# Notebook: fitting a nanobody to an acidic, methionine-bearing face of HKN46_06690

The target is HKN46_06690, a bacterial nucleoid-associated protein. The binder is a nanobody (VHH), and residues are numbered sequentially along each chain shown.

Target: MGMRPQDMQRLMQQAQQMQAQLQSAQAELATQEFTGSAGGGVVTATVLGSGKVVSVSIDPSVIDPEDPEMLGDLVTAAVNAAIDNASSAAESQMGGLTDGLDLGGLLG

Starting design: EVQLVESGGGLVQAGESLRLSCAASGSSFRFFEMGWYRQPPGKQREGVAAILGKTITLYAESVKGRFAISKANAKNTVYLQMNSLRPEDTAVYYCKVENRLGDYWGQGTQVTVSS

The two are predicted to dock like this:
């Protein structure tokens, strides 16, 4: 049983709507802020969904001149946590958009 | 892969002491935080004590003066000396360590303090 022309047109329209929704969701996500923290909250980083780092907040109590590597590790961990949160949000938005389309029969 | 080996729990009477230990391994990155959380029966997990870096120690107010945290850096091992134990210290105690990649948690050690 082959796919009728009307079924192909409907799938193409759904694909175009999904592409437009994905582009809109990505544009909104790119300006959205996501935070991550390390050391129980002594360092917090903020990133945009685009990947750009907006800020890093550091509690002065963890600034130790005799252990500068600790501060570097804390900042790295906070930024990684923020990036992970942004990635999770992007995956949730992608999952929500693809769930509304009947792509399984065509791809399968 | 990061592995945590916890030991030292048990059943004791109020006023007695226990010493918990936790050895971390399996990462090329330094653990900048090592410490202990606990989950009392029917309650949410709460922070107990932690060491940040070489010298910074943090304690929950409820354990200050009774608990002491220390670290053997060469062994990546953290210790919690728990003195003057009270029934409200009864909980599952979890080791937590953190490096630049994230958090790692032990399986938990039961501490029970009878009156």
């Amino acid at each position: 049983m082959g796919m009728r022309p009307q079924d192909m047109q409907r799938l193409m329209q759904q694909a175009q709507q999904m592409q437009a929704q994905l582009q809109s969701a990505q544009a909104e996500l790119a300006t959205q802020e996501f935070t991550g923290s390390a050391g129980g909250g002594v360092v917090t980083a903020t990133v945009l969904g685009s990947g750009k780092v907006v800020s890093v907040s550091i509690d002065p109590s963890v600034i130790d001149p005799e252990d500068p590597e600790m501060l570097g590790d804390l900042v790295t961990a906070a930024v990684n946590a923020a990036i992970d949160n942004a990635s999770s949000a992007a995956e949730s938005q992608m999952g929500g958009l693809t769930d509304g389309l009947d792509l399984g029969g065509l791809l399968g | 892969e990061v592995q945590l080996v916890e030991s030292g729990g048990g059943l004791v009477q109020a006023g007695e002491s226990l010493r918990l230990s936790c050895a971390a391994s399996g990462s090329s990155f330094r653990f900048f935080e090592m410490g202990w959380y606990r989950q009392p029966p029917g309650k949410q997990r709460e922070g107990v004590a932690a060491i940040l870096g070489k010298t910074i120690t943090l304690y929950a107010e409820s354990v200050k003066g009774r608990f002491a945290i220390s670290k053997a850096n060469a062994k990546n091992t953290v210790y919690l000396q728990m003195n003057s134990l009270r029934p409200e210290d009864t909980a599952v105690y979890y080791c937590k360590v953190e490096n630049r990649l994230g958090d790692y948690w032990g399986q938990g050690t039961q501490v029970t303090v009878s009156s």

The site poses a mixed chemical problem. A target helix offers oily surface at Met70, Leu74 and Ala77, but acidic Glu69 and Asp73 lie among these residues, and Asp67 adds more negative charge nearby. Beside the helix, a strand and loop present Ala38, Gly39 and Val42. Glycine has no side chain to grip, so a binder must use its backbone or lie flat against it.

The starting nanobody met this surface with all three of its loops. In CDR1, Arg30 formed salt bridges with target Asp67 and Asp73, Phe32 lay against Asp73, Leu74 and Ala77, and Glu33 touched Gly39. In CDR2, Leu52 met Val42, Ile56 met Val62, and the Lys54 side chain hydrogen-bonded to the backbone of Glu66. In CDR3, Glu98 contacted Ala38 and hydrogen-bonded to the backbone of Gly39, while Arg100 paired with Asp73.

All structures and outcomes here are computed: they reflect the predicted quality of the interface, and no experiment stands behind them.

## 1. Phe32 to Arg, Glu98 to Asn, Arg100 to Asn

This variant changed one CDR1 residue and two in CDR3. Predicted binding was far weaker, and the starting design remained the working design. Before the change, Phe32 covered Leu74 and Ala77, Glu98 held the Gly39 backbone, and Arg100 paired with Asp73. The variant had no reliable predicted placement, so its new contacts cannot be read. Losing an aromatic ring and two charges together may have been too much, but the three effects cannot be separated.

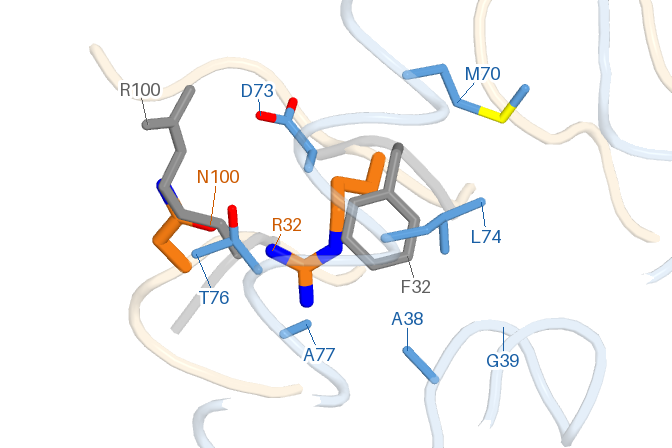
Phe32 to Arg and Arg100 to Asn, with the old side chains in gray, the new ones in orange and target residues including Met70, Asp73, Leu74 and Ala77 in blue. Here and below, any dashes link polar atoms that lie close in one sampled model; the discussion ignores those that don't recur across predictions.

## 2. Glu33 to Phe

A single CDR1 substitution replaced an acid with an aromatic ring. The predicted effect was positive, and Phe33 was carried into the working design. Glu33 had rested on target Gly39 alone; Phe33 reached both Gly39 and Gly40, and binder Leu52 also gained contact with Leu74. A likely reason is that a flat, uncharged ring suits a glycine surface better than a carboxylate does.

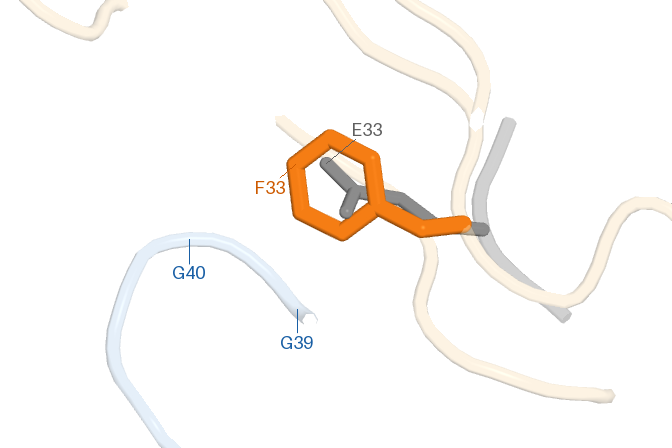
Glu33 to Phe beside target residues Gly39 and Gly40.

## 3. Arg30 to Lys

Here one basic CDR1 side chain replaced another. Predicted binding was about the same, and the working design kept Arg30. The arginine had bridged Asp67 and Asp73 and touched Met70, whereas Lys30 formed its salt bridge with Glu69 instead. Positive charge was preserved, which probably explains the even result: this acidic stretch offers more than one partner.

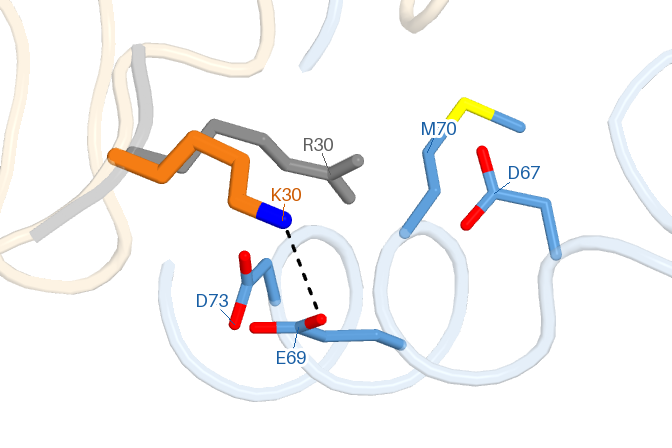
Arg30 to Lys near target residues Asp67, Glu69, Met70 and Asp73.

## 4. Leu52 to Tyr, Arg100 to Val

This variant paired a CDR2 substitution with one in CDR3. It made no clear difference to predicted binding and was not carried forward. Tyr52 kept contact with Val42 and Val62, gave up Leu74, and added Gly39 and Met70, with its side chain hydrogen-bonding to the Gly39 backbone. Val100 lost the salt bridge to Asp73 but still touched Asp73 and Thr76, and its backbone kept the hydrogen bond to Asn80. The gains and losses may simply have balanced.

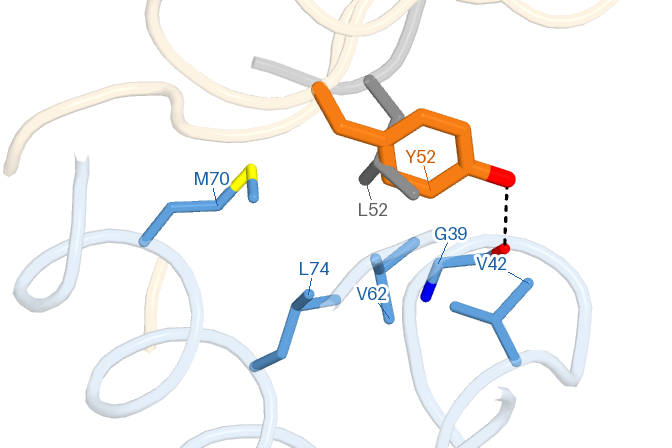
Leu52 to Tyr among target residues Gly39, Val42, Val62, Met70 and Leu74.

## 5. Leu52 to Tyr

The CDR2 substitution was then made alone. Predicted binding was again unchanged, and Leu52 stayed in the working design. Tyr52 made the same contacts as in the preceding variant, including the hydrogen bond to the Gly39 backbone, while neighboring Phe33 lost its touch on Gly40. Tyrosine is both aromatic and polar, so it plausibly fits this mix of oily side chains and exposed backbone about as well as leucine.

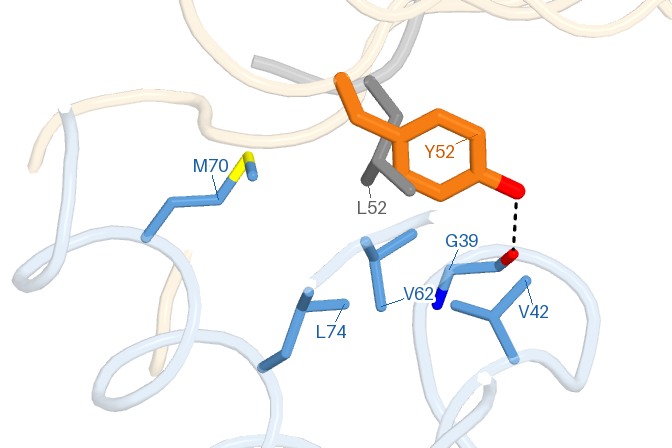
Leu52 to Tyr, made alone, near target residues Gly39, Val42, Val62, Met70 and Leu74.

## 6. Leu58 to Val, Glu98 to Pro, Arg100 to His

One CDR2 residue and two CDR3 residues changed together. The predicted effect was strongly negative, and the working design stood. Leu58 had made only a marginal contact with Gly39, so less was at stake there than at Glu98, with its hold on Ala38 and the Gly39 backbone, or at Arg100, with its salt bridge to Asp73. Proline cannot offer the polar side chain that glutamate does. That may have contributed, but the model gave no dependable pose and the substitutions were not separated.

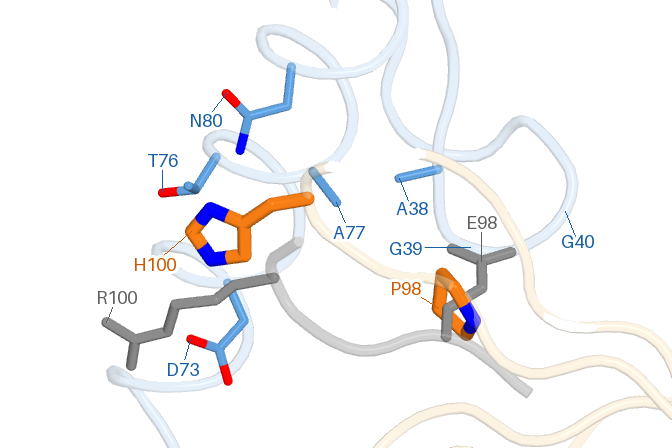
Arg100 to His and Glu98 to Pro, laid onto the earlier pose near target residues Ala38, Gly39, Asp73 and Asn80.

## 7. Gly53 to Phe, Arg100 to Pro

This variant put a large ring into CDR2 and a proline into CDR3. Predicted binding fell sharply, and neither substitution was kept. Gly53 had only grazed target Asp67 and Met70, while Arg100 held Asp73 through its side chain and Asn80 through its backbone. Proline lacks the backbone N–H of other residues and is rigid, and phenylalanine is far bulkier than glycine. Either could have disturbed the fit; the result does not say which.

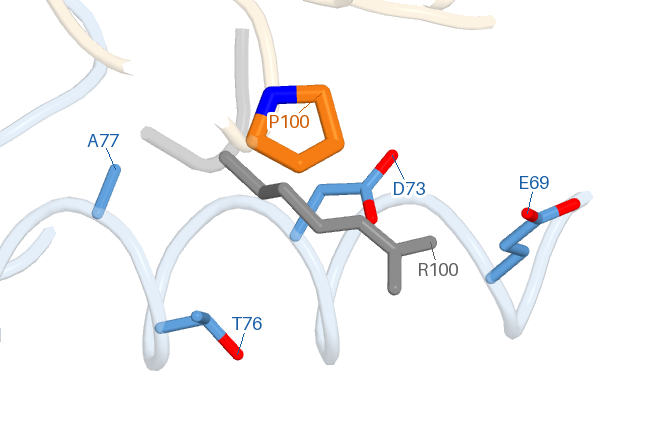
Arg100 to Pro, laid onto the earlier pose near target residues Glu69, Asp73, Thr76 and Ala77.

## 8. Thr55 to Ser, Arg100 to Val

A small CDR2 trim accompanied the loss of charge in CDR3. The result was level with the working design, which did not change. Thr55 had scarcely met target Asp64, and Ser55 made no lasting contact. Val100 kept Asp73, Thr76 and its backbone bond to Asn80. Elsewhere, Arg30 gained Glu69, Lys54 gained Asp67 and Ile56 gained Met70, while Phe33 lost Gly40. These modest shifts are consistent with little net change.

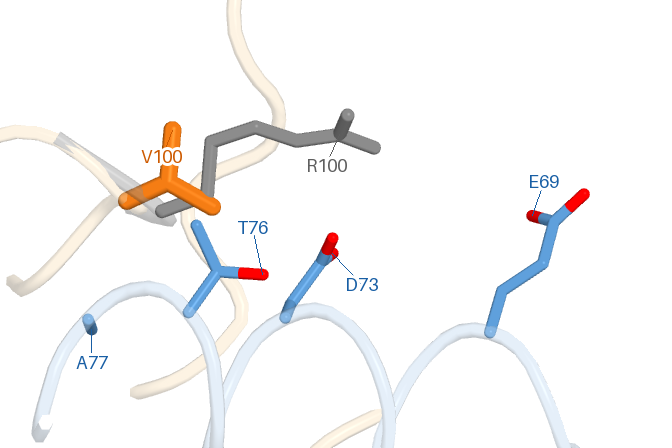
Arg100 to Val, from the variant that also carried Thr55 to Ser, near target residues Glu69, Asp73, Thr76 and Ala77.

## 9. Arg100 to Val

The CDR3 substitution was next made alone. It left predicted binding about where it was, and Arg100 was retained. Val100 gave up the salt bridge with Asp73 yet kept its contacts with Asp73 and Thr76 and its backbone hydrogen bond to Asn80. Lys54 drew closer to Asp67, and Arg30 exchanged Met70 for Glu69. The charge at position 100 therefore seems dispensable in this setting, perhaps because the valine still covers the same patch.

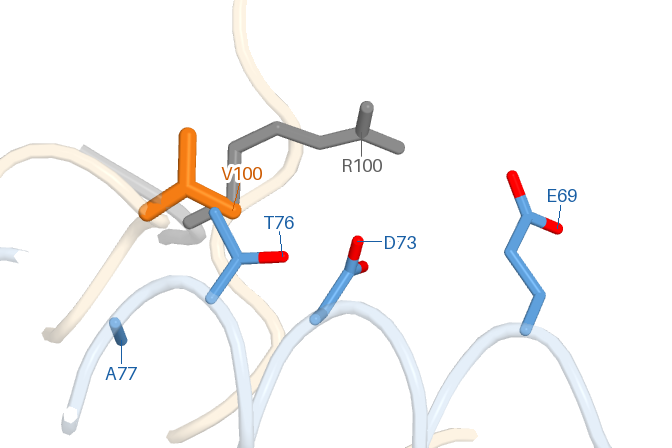
Arg100 to Val, made alone, near target residues Glu69, Asp73, Thr76 and Ala77.

## 10. Arg30 to Gln, Glu98 to Lys, Arg100 to Met

Three charged side chains changed at once, one in CDR1 and two in CDR3. Predicted binding was much weaker, and the working design was unaltered. Gln30 is neutral and cannot replace the salt bridges to Asp67 and Asp73, and Lys98 reverses the charge of the residue that had held the Gly39 backbone. Either change could plausibly hurt, but without a trustworthy pose the loss cannot be assigned.

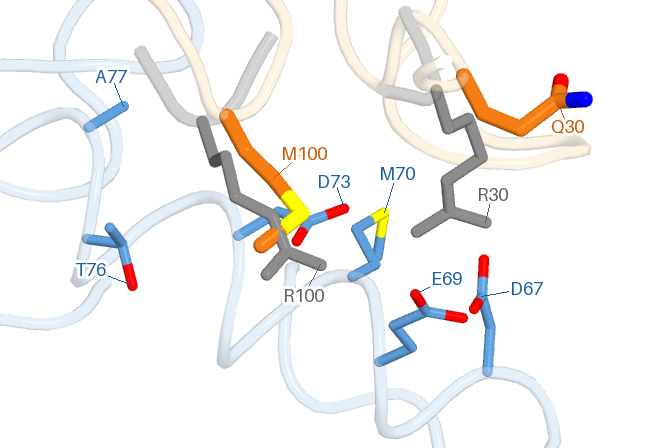
Arg100 to Met and Arg30 to Gln, laid onto the earlier pose near target residues Asp67, Met70, Asp73 and Thr76.

## 11. Lys54 to Thr

This single CDR2 substitution removed a long, positively charged side chain. Predicted binding held steady, and Lys54 stayed. In the working design at this stage, Lys54 was only skimming target Asp67, and Thr54 made no steady contact at all. With so little contact to lose, a neutral result is unsurprising.

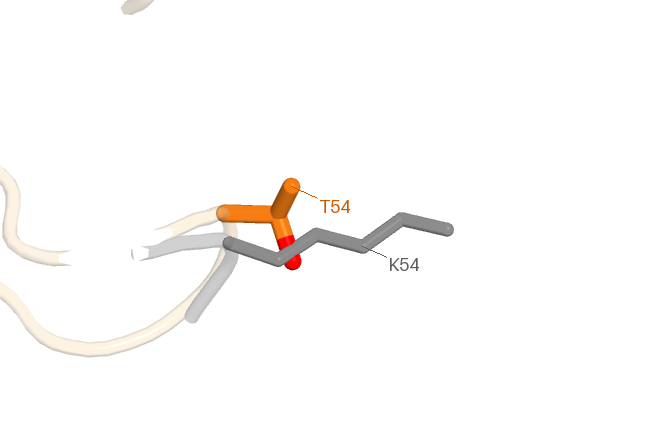
Lys54 to Thr, with no target residue close enough to be drawn.

## 12. Phe32 to Trp

A larger aromatic ring replaced the smaller one in CDR1. Predicted binding was weaker, and Phe32 was retained. Trp32 kept Asp73, Leu74 and Ala77, and added Met70 and a hydrogen bond to Asp73. Yet Glu98 lost its contact with Ala38, and the backbone of Arg100 lost its bond to Asn80. The extra bulk may have cost CDR3 more than the new contacts returned.

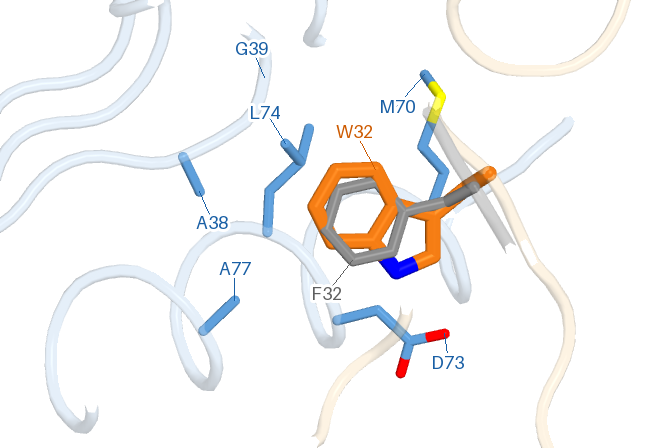
Phe32 to Trp near target residues Ala38, Met70, Asp73, Leu74 and Ala77.

## 13. Glu98 to Ala

This variant cut one CDR3 side chain back to a methyl group. The predicted effect was strongly negative, and Glu98 remained. Its side chain had touched Ala38 and hydrogen-bonded to the Gly39 backbone; alanine cannot make that bond. No confident placement emerged for the variant. Since nothing else changed, the loss belongs to this substitution, and the missing polar group is the likeliest reason.

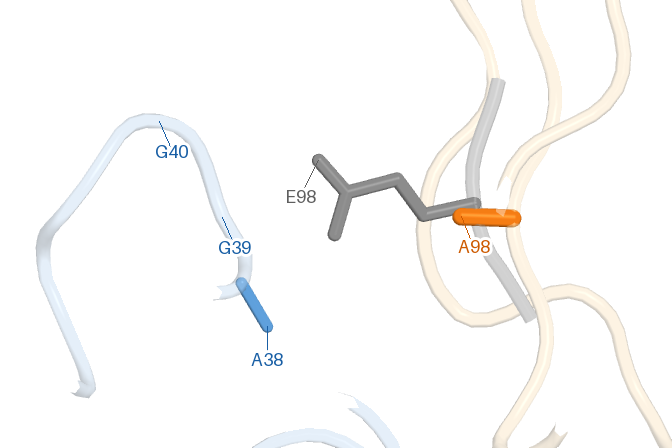
Glu98 to Ala near target residues Ala38, Gly39 and Gly40.

## 14. Ile56 to His, Glu98 to Leu

A CDR2 substitution was joined to another at Glu98. Predicted binding dropped by a wide margin, and the working design was kept. Ile56 had made light contact with Ser61, Val62 and Met70, while Glu98 held the Gly39 backbone. Leucine has size but no polar group, so it could not replace that hydrogen bond. The part played by His56 is unknown, as the pose was unreliable.

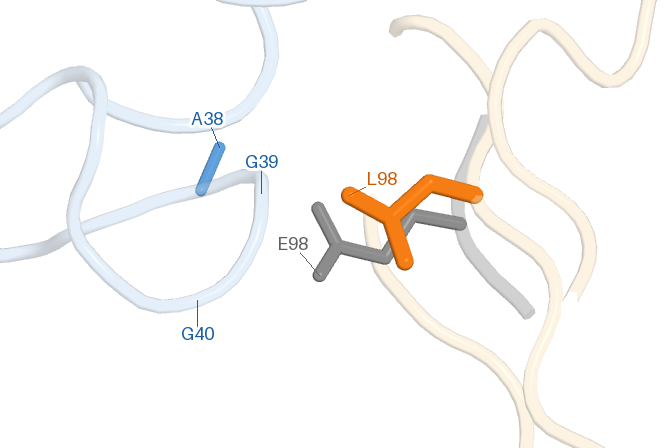
Glu98 to Leu near target residues Ala38, Gly39 and Gly40.

## 15. Phe32 to Ala, Leu58 to Lys

This variant shrank a CDR1 side chain and placed a positive charge in CDR2. Predicted binding was stronger, and both substitutions entered the working design. Ala32 retained only Leu74, but Lys58 touched Val42 and hydrogen-bonded to Ser61, where Leu58 had barely met Gly39. Arg30 also formed a salt bridge with Glu69 and a side-chain hydrogen bond to its backbone. The new polar contacts may outweigh the lost ring, though the two substitutions were never tested apart.

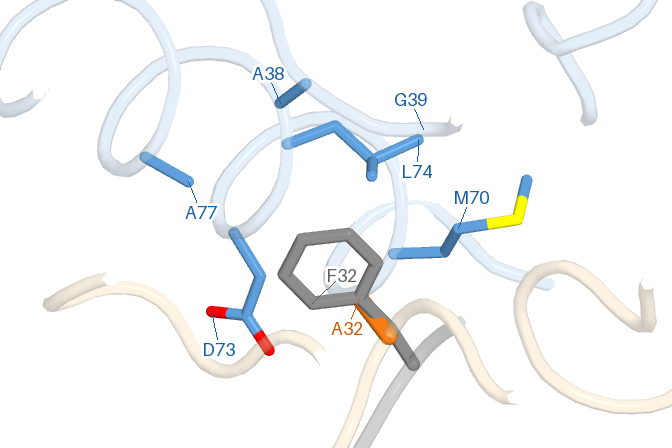
Phe32 to Ala near target residues Ala38, Met70, Asp73, Leu74 and Ala77.

## 16. Leu52 to Tyr, Arg100 to Val, Asp103 to Gly

Two familiar substitutions were combined with a new one in CDR3. Predicted binding was far weaker, and none of the three was carried forward. Asp103 had no steady contact with the target, so the interface does not explain the fall. Glycine is more flexible than aspartate and may have loosened the loop, but that is only a possibility, and no confident pose was available to examine.

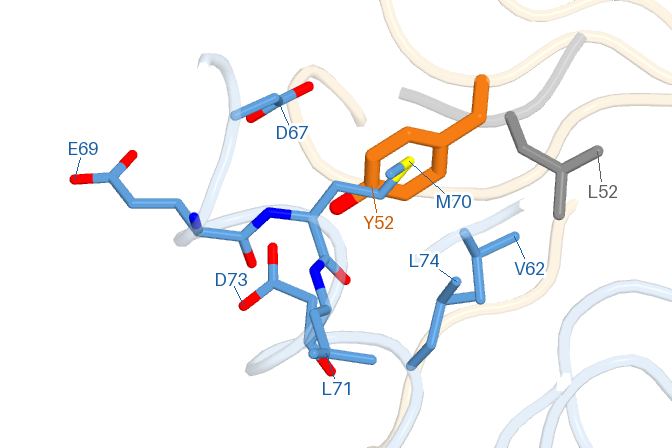
Leu52 to Tyr, laid onto the earlier pose near target residues Val62, Asp67, Met70 and Leu74.

## 17. Leu52 to Tyr, Thr55 to Ser, Arg100 to Val

This variant made two substitutions in CDR2 and one in CDR3. The predicted effect was positive, and all three joined the working design. Tyr52 added Val62, Met70 and a side-chain hydrogen bond to the Gly39 backbone. Val100 kept Asp73, Thr76 and its backbone bond to Asn80, though the backbone bond to Ala77 was gone. Position 55 touched nothing steadily before or after. Nearby, Lys58 gained a salt bridge with Asp59. Tyr52's mixed aromatic and polar character may have helped, but credit cannot be divided among the three.

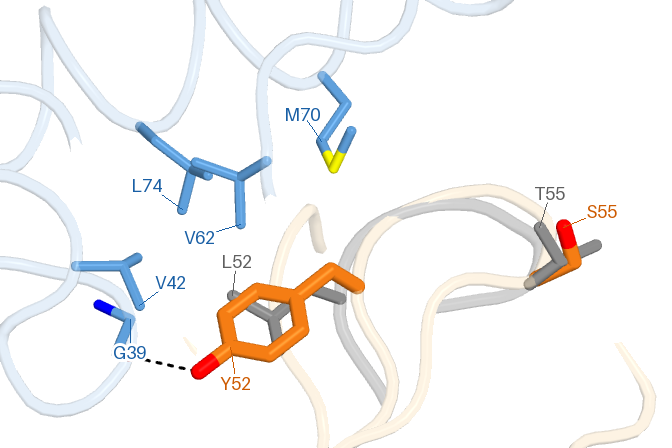
Leu52 to Tyr and Thr55 to Ser near target residues Gly39, Val42, Val62, Met70 and Leu74.

## 18. Arg30 to Gly, Phe33 to Leu, Ile56 to Leu

Two CDR1 residues and one in CDR2 changed together. Predicted binding was far weaker, and the working design was left as it was. Arg30 had bridged Asp73 and touched Glu69, Phe33 had covered Gly39, and Ile56 had met Val62 and Asp64. Glycine removes the positive charge at position 30 entirely, a plausible source of harm, but the pose was uncertain and the three effects remain mixed.

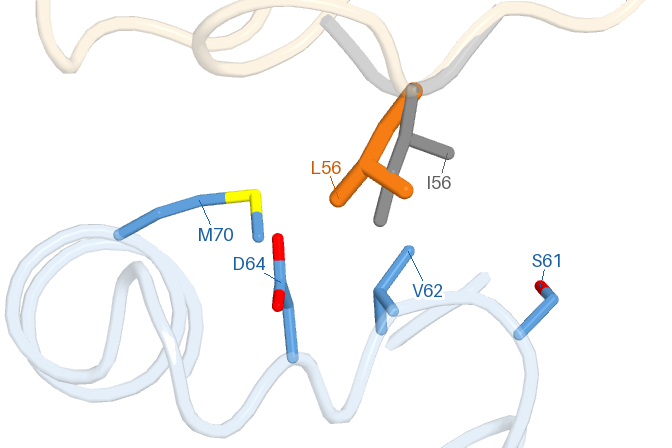
Ile56 to Leu, laid onto the earlier pose near target residues Ser61, Val62, Asp64 and Met70.

## The final design

The best design overall was the variant with Tyr52, Ser55 and Val100, built on the earlier Phe33, Ala32 and Lys58. Its predicted binding was far stronger than that of the starting design, with moderate confidence in the modelled interface.

Final design: EVQLVESGGGLVQAGESLRLSCAASGSSFRFAFMGWYRQPPGKQREGVAAIYGKSITKYAESVKGRFAISKANAKNTVYLQMNSLRPEDTAVYYCKVENVLGDYWGQGTQVTVSS

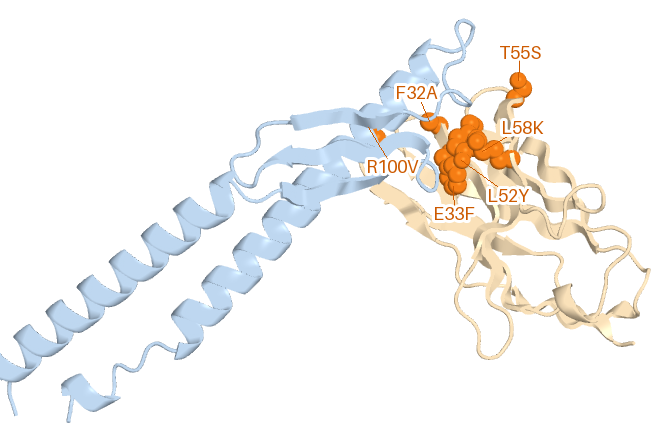
The whole final complex, with the target in pale blue, the binder in pale orange and the side chains that differ from the start as orange spheres.

## What this target wants from a binder

The predictions favor an acid at position 98 above all. Glu98 reached the Gly39 backbone, and its replacement by alanine alone was severely damaging. Every other variant that changed it also did far worse, though always with companion substitutions.

At position 33, they favor a flat aromatic ring against Gly39 in place of an acid. At position 30, they favor positive charge facing Glu69, Asp67 and Asp73: lysine matched arginine, while the variants with glutamine or glycine fared badly in company with other changes.

Position 52 accepts leucine or tyrosine, and tyrosine belongs to the best design. Position 100 tolerates valine, which still covers Asp73 and Thr76 while its backbone reaches Asn80. Position 32 did not benefit from a larger ring; alanine was accepted there alongside Lys58, whose charge can meet Asp59. Lys54 appeared replaceable when tested early, although it makes fuller contact with Glu66 and Asp67 in the final model.

The main things to avoid are losing the acid at position 98 and enlarging the side chain at position 32. More tentatively, the predictions also advise against removing the charge at position 30 or disturbing Gly53, Ile56 or Asp103, since those changes failed only in combinations.